User: My target is a bacterial riboflavin kinase: MKFSAHVISGTGKGKKLGFPTLNLEMSEVPEIEEGVYSCFARLGKGGIRVPAVMHFGSRPTLGTEPSCEVHILDHKIALPPQYLTVELADKIRDIRDFGTSEKLAEQLGKDTEAARAMLCVSC

My starting binder is this nanobody: QVQLVESGGGLVQAEGSLRLSCLVSGDITFFGLMGWYRQAPGKQREFVARIDYYGDPEYADSVRGRFTISKDNSKKTLYLQMGSLQPEDTAVYYCRLGGVLSYWGQGTQVTVSS

A model of the two together, with the target as the first chain:
Amino acid sequence: MKFSAHVISGTGKGKKLGFPTLNLEMSEVPEIEEGVYSCFARLGKGGIRVPAVMHFGSRPTLGTEPSCEVHILDHKIALPPQYLTVELADKIRDIRDFGTSEKLAEQLGKDTEAARAMLCVSC
Amino acid sequence: QVQLVESGGGLVQAEGSLRLSCLVSGDITFFGLMGWYRQAPGKQREFVARIDYYGDPEYADSVRGRFTISKDNSKKTLYLQMGSLQPEDTAVYYCRLGGVLSYWGQGTQVTVSS
């Protein structure tokens, strides 16, 4: 499944945990189950296609409203693009409350490694 | 091409046990969310159990404590150990791979007699 959405301002909480995210306009996300997904992202028009992790739903550990957030793997993004094209690959897990931000950050690290494996980044 | 083939179904008496297997074949190396669903005659397909990438399971309330989901990545196989079976568990059981795009097996019949 492939879709495009505008990048919007977020809270910056992922960045504070060491996992900066691009927030997507929720009305442009297709009707899918909430969860954490492996995916590829294309950064704007004609941009490169990079591996990513998409979080769709709330973050109970942080007490946030539902959102769609994309963490790009292995690339630094100086200026957020206006648009992101997402190619969903597979669902890694359901959304969970991890109790603390430290445990959430540990899980985000595991999600990154799961996405690398599922997307065959080193193949 | 990914294929899912269920096996291990059959006729069993109430309070009995069965172990279902789902063999995944085709050009796939890693598995995300996997699960078991069932459909009784005249009913909609319902969730039974799923196991995420990390091996963490989730169960429908109706089977919690009686059924155990597991997987063996090296054998490309998903399992459902069913214990304390009741007539209400009678259904066709389906294996599922994926969260966004779903691969489904053809199903295996489980019949629990009283």

How does it sit?

Model: All structures and outcomes here are computed, and none has been tested experimentally. Numbering is sequential along each chain, with no antibody scheme.

The nanobody covers the target's strand from L88 to R93 and a neighboring helix. In CDR2, Y53 and Y54 contact both, while R50, D52 and D56 form salt bridges to the target loop carrying D94 and R96. In CDR1, F30 meets the helix and L33 the strand. CDR3 reaches the strand through G99 and V100.

User: What does R to S at position 50 do?

Model: Binder R50 forms a salt bridge with target D94 but lies near the positive K91. Computed binding stays about level, so the start remains the incumbent, the best design so far. Serine only grazes D94, and the lost attraction may be offset by lost repulsion.

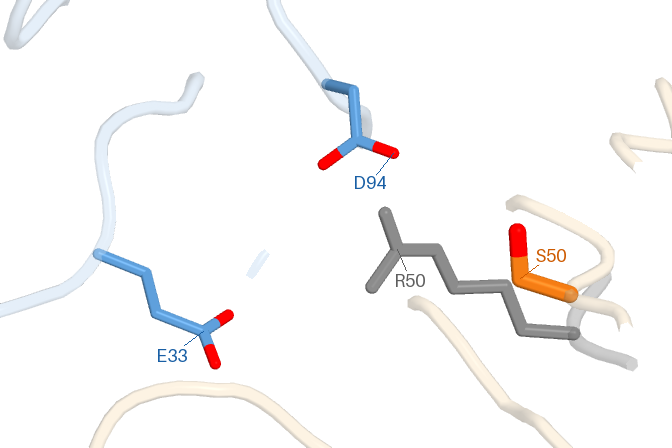
R to S at position 50, with the old side chain gray, the new one orange, and target E33 and D94 blue. Only one of the repeated predictions is pictured each time, with dashes for its possible hydrogen bonds; the text counts only contacts that most of the models share.

User: And D to E at position 52?

Model: Binder D52 rests against target R93 and pairs with R96. Predicted affinity decreases sharply. The variant has no reliable placement, and since the charge is unchanged, extra length is the likely problem.

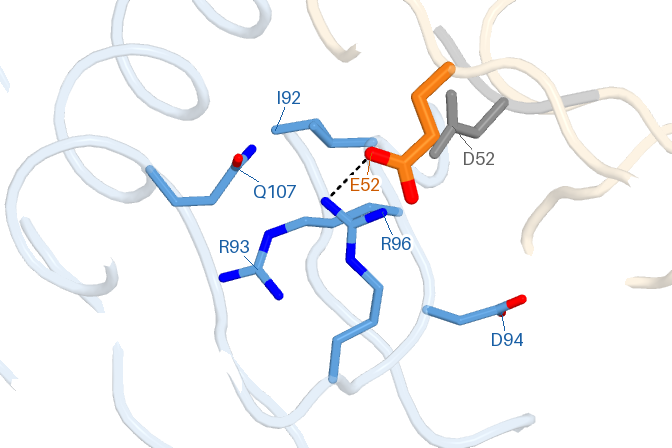
D to E at position 52, beside target R93, D94 and R96.

User: What about G to L at position 98 with G to D at position 99?

Model: Binder G98 brushes target D90, and the G99 backbone hydrogen-bonds to it. The pair brings a large predicted loss. Docking becomes uncertain, perhaps from crowding or repulsion by D90, though neither mutation can be blamed alone.

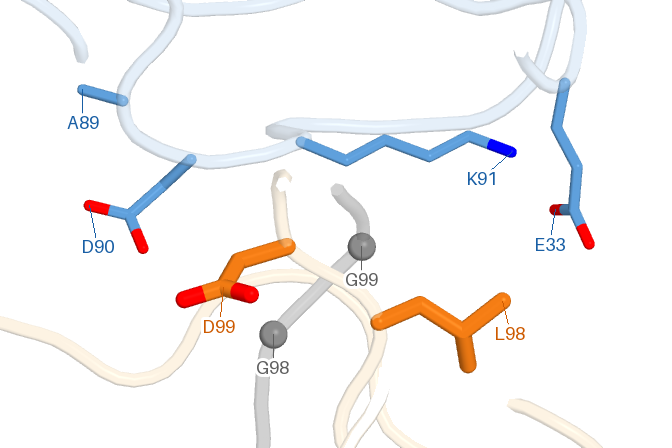
G to L at position 98 and G to D at position 99, near target D90 and K91.

User: How does G to D at position 32 fare?

Model: G32, in CDR1, lightly contacts target D90, K91 and M118. Computed binding goes down steeply. No dependable pose emerges, plausibly because aspartate brings bulk and negative charge beside D90.

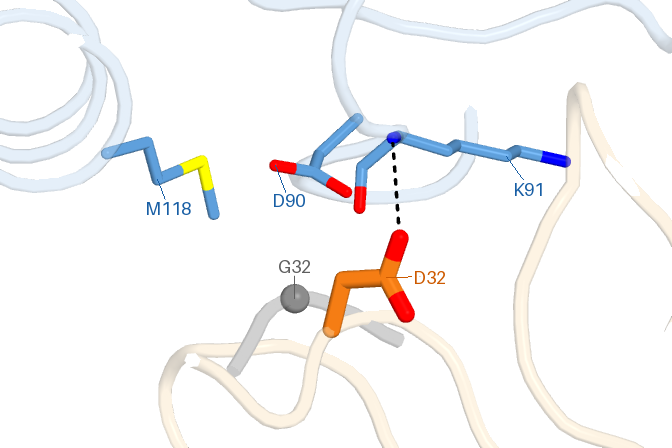
G to D at position 32, with target D90, K91 and M118.

User: Y to E at position 54?

Model: Binder Y54 lies against target I92, R93, K110 and A114, hydrogen-bonding to D111 and the backbone of K110 and D111. The mutation is computed to be strongly unfavorable. The complex is no longer well defined, probably because glutamate lacks the ring's broad surface and faces an acid.

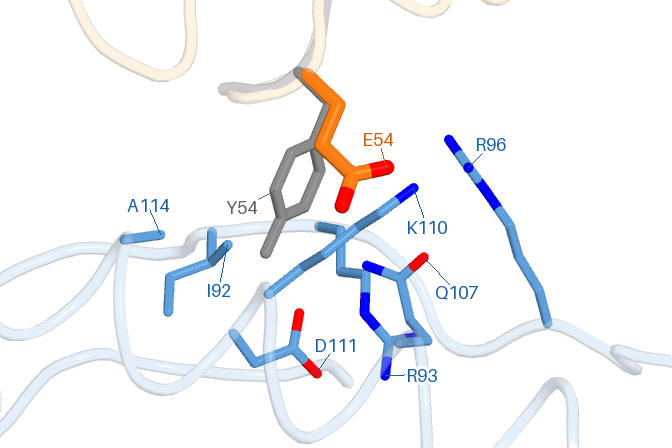
Y to E at position 54, overlaid on the earlier pose, with target I92, K110 and D111.

User: Y to K at position 53?

Model: Binder Y53 pairs its backbone with target I92 and nestles against I92, A114 and M118. The predicted loss is large. The nanobody finds no clear seat, suggesting that this nonpolar patch suits a ring better than a flexible, charged chain.

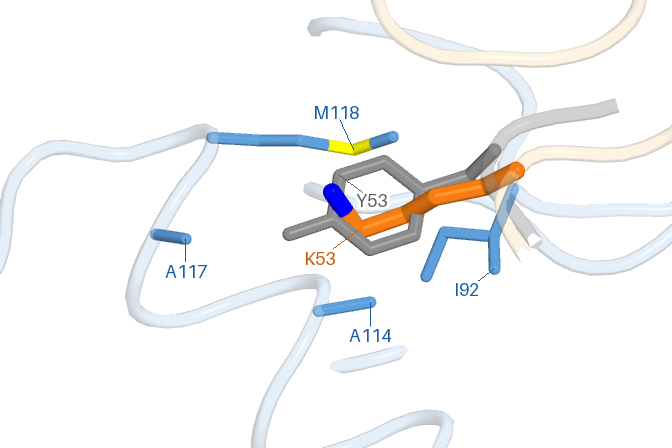
Y to K at position 53, facing target I92, A114 and M118.

User: And Y to K at position 54?

Model: This replaces the tyrosine spanning the target's strand and helix. Predicted affinity again decreases greatly. Placement is unreliable even though lysine could complement target D111. With both charges failing, the ring and its hydrogen bonds probably matter most.

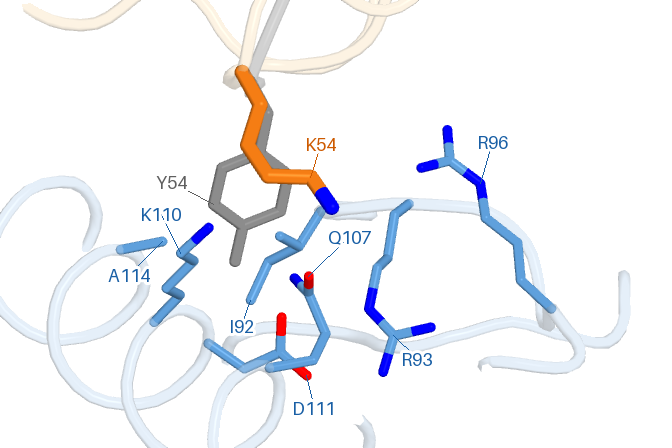
Y to K at position 54, overlaid on the earlier pose, with target I92, K110 and D111.

User: What about Y to L at position 53?

Model: Here the tyrosine covering target I92, A114 and M118 gives way to a nonpolar residue. Computed binding goes down heavily. No convincing pose remains, so hydrophobicity alone seems insufficient without tyrosine's reach or flat shape.

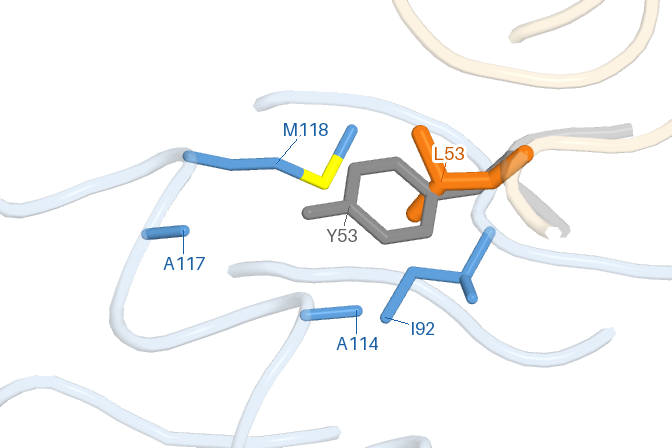
Y to L at position 53, among target I92, A114 and M118.

User: T to S at position 29, together with G to A at position 32?

Model: Binder T29 has no lasting target contact, and G32 skims target D90, K91 and M118. This is a predicted gain, and the variant becomes the incumbent. S29 stays free, A32 presses against D90 and M118, and binder V100 now meets D90. The added methyl may fill a small gap, but the two mutations are not separated here.

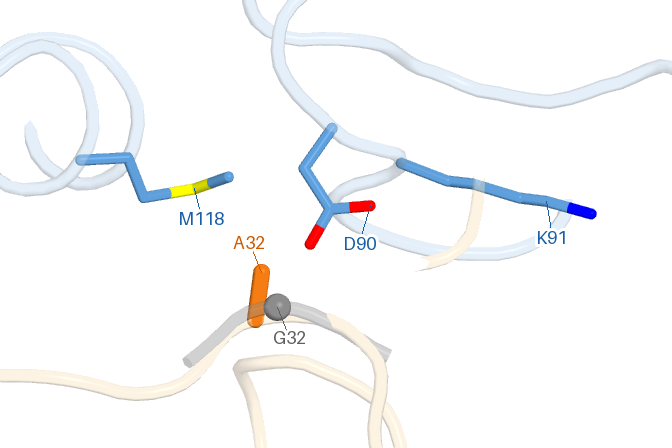
G to A at position 32, with target D90, K91 and M118.

User: What does Y to K at position 53 do in this background?

Model: Binder Y53 still contacts target I92, A114 and M118. The mutation is computed to be highly unfavorable here too. Docking is again uncertain, so the CDR1 changes apparently cannot compensate for the ring.

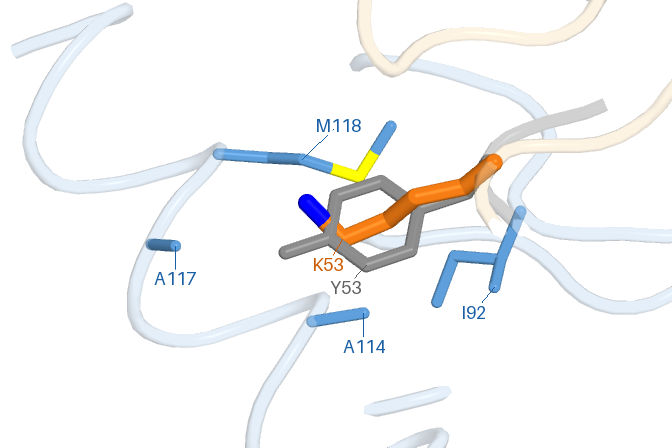
Y to K at position 53, near target I92, A114 and M118.

User: G to T at position 98?

Model: Binder G98 makes only glancing contact with target D90. Predicted affinity decreases sharply. There is no trustworthy pose, and that faint contact explains little. CDR3 may need glycine's small size or backbone freedom.

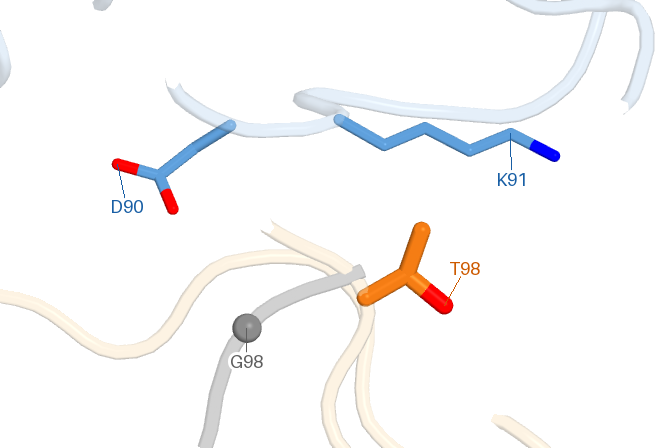
G to T at position 98, beside target D90 and K91.

User: How about F to K at position 30?

Model: Binder F30 leans on A117 and M118 of the target helix. Computed binding goes up substantially, making this the incumbent. K30 only brushes target A89, D90 and M118, but the backbones of binder A32 and V100 gain hydrogen bonds to D90. Removing the ring may let the loops settle closer, and lysine's charge may suit the nearby acid.

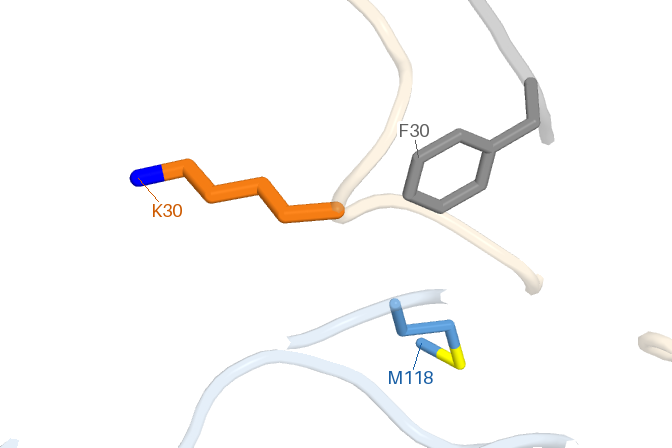
F to K at position 30, with the old binder overlaid on the new pose, beside target M118.

User: G to F at position 99?

Model: Binder G99 hydrogen-bonds to target D90 through its backbone. Predicted affinity is essentially unchanged, and the incumbent stays. Phenylalanine keeps that bond and adds contact with target E33, Y37 and K91. Why this brings no benefit is unclear from the contacts.

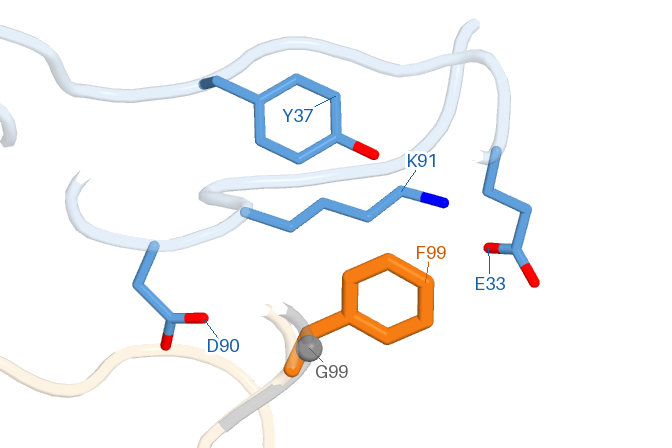
G to F at position 99, with target E33, Y37, D90 and K91.

User: And A to G at position 32?

Model: Binder A32 now touches target M118 and has a backbone hydrogen bond to D90. The reversal is computed to be favorable and is carried forward. Glycine keeps the bond while giving up the M118 contact. With K30 present, the methyl may hinder a close approach, so the preference here may depend on the neighbors.

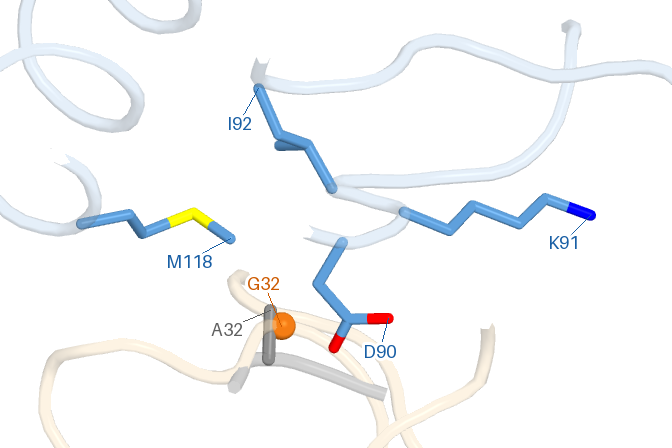
A to G at position 32, near target D90, K91 and M118.

User: V to H at position 100?

Model: Binder V100 sits against target Y37, L88, A89 and D90, with its backbone bonded to D90. A large predicted loss follows. Histidine retains that bond and the L88 contact, and it touches target M1 and hydrogen-bonds to its backbone. However, it loses close packing with Y37, A89 and D90, which is probably worth more.

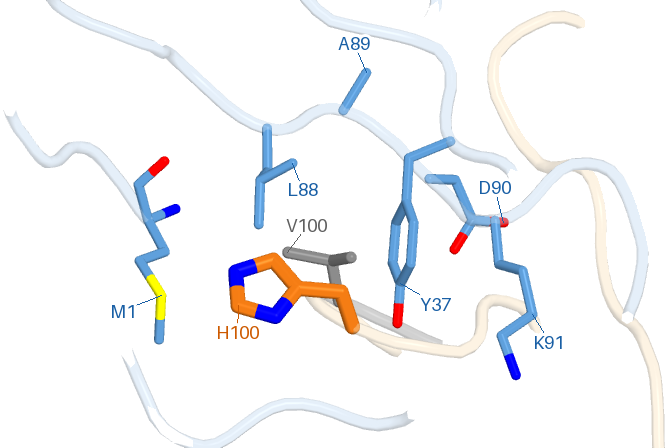
V to H at position 100, among target M1, Y37, L88 and D90.

User: G to W at position 32, with R to K at position 50?

Model: The backbone of binder G32 bonds to target D90, while binder R50 now forms salt bridges with target E33 and D94. Computed binding goes down drastically. The variant cannot be placed with confidence. Tryptophan's bulk is a likely cause, though lysine may contribute.

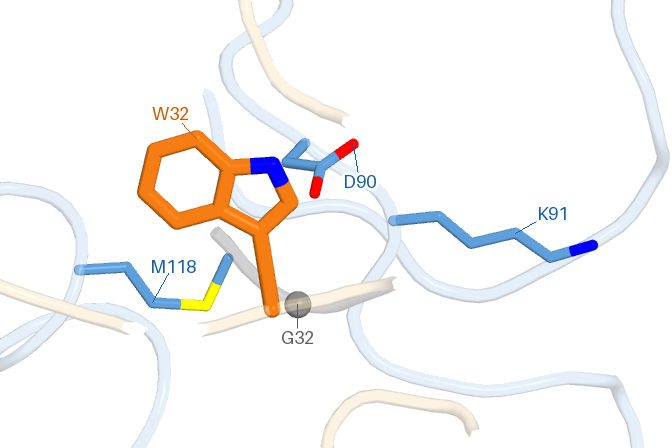
G to W at position 32, overlaid on the earlier pose, with target D90, K91 and M118.

User: What about G to H at position 32?

Model: This changes only the glycine bonded to target D90. Predicted affinity decreases greatly. Histidine reaches target M118, but the D90 bond disappears. Binder E58 also moves away from the like-charged target D94, a relief that is evidently insufficient. The larger side chain probably pushes CDR1 off the strand.

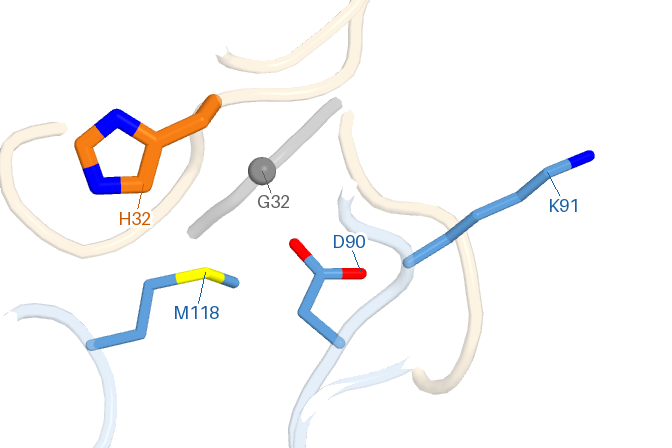
G to H at position 32, beside target D90, K91 and M118.

User: S to R at position 29, with D to G at position 52?

Model: Binder S29 grazes target A117 and M118, and binder D52 rests on target R93. The combination is computed to be very unfavorable. No clear pose results. D52 may support the shape of CDR2, which would fit the glutamate result, but arginine's effect cannot be separated.

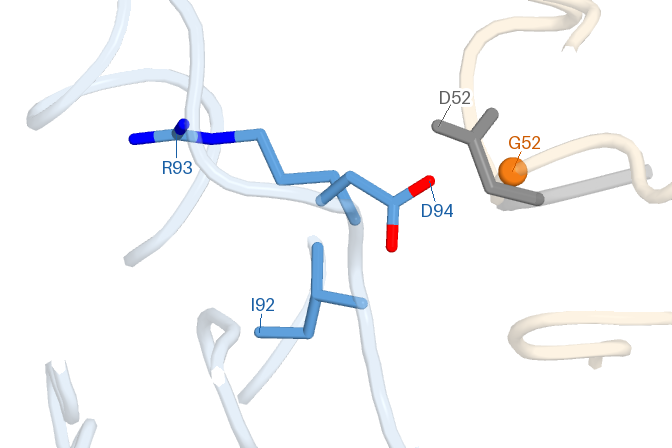
D to G at position 52, with target I92, R93 and D94.

User: Which design comes out best overall?

Model: The incumbent carries T to S at position 29 and F to K at position 30, with glycine restored at 32. It shows a large predicted gain over the start and a confidently modelled interface.

Its sequence is: QVQLVESGGGLVQAEGSLRLSCLVSGDISKFGLMGWYRQAPGKQREFVARIDYYGDPEYADSVRGRFTISKDNSKKTLYLQMGSLQPEDTAVYYCRLGGVLSYWGQGTQVTVSS

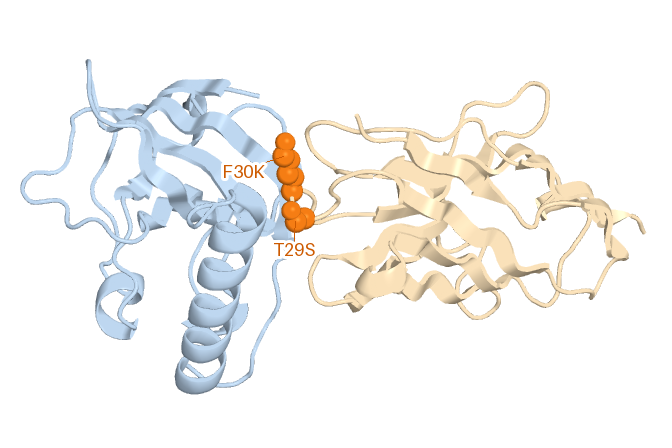
The final complex, with the target pale blue, the binder pale orange, and the changed side chains at positions 29 and 30 as orange spheres.

User: What does this target want from a binder?

Model: The predictions favor tyrosines at binder positions 53 and 54, the first covering target I92, A114 and M118, the second spanning strand and helix and hydrogen-bonding to target Q107 and D111. They also favor a close backbone approach to target D90 from binder positions 32, 33, 99 and 100. That goes with lysine rather than phenylalanine at 30, glycine at 32 and 98, and compact, nonpolar valine at 100.

Around this core, the best design keeps binder D52 against target R93 and binder D56 paired with target R96, although position 56 is never varied. Serine at 50 and phenylalanine at 99 are each tolerated without predicted benefit.

The predictions argue against replacing either tyrosine, lengthening D52, enlarging G98, putting histidine at 100, or placing a bulky or acidic residue at 32. Added side-chain contact does not by itself raise computed binding.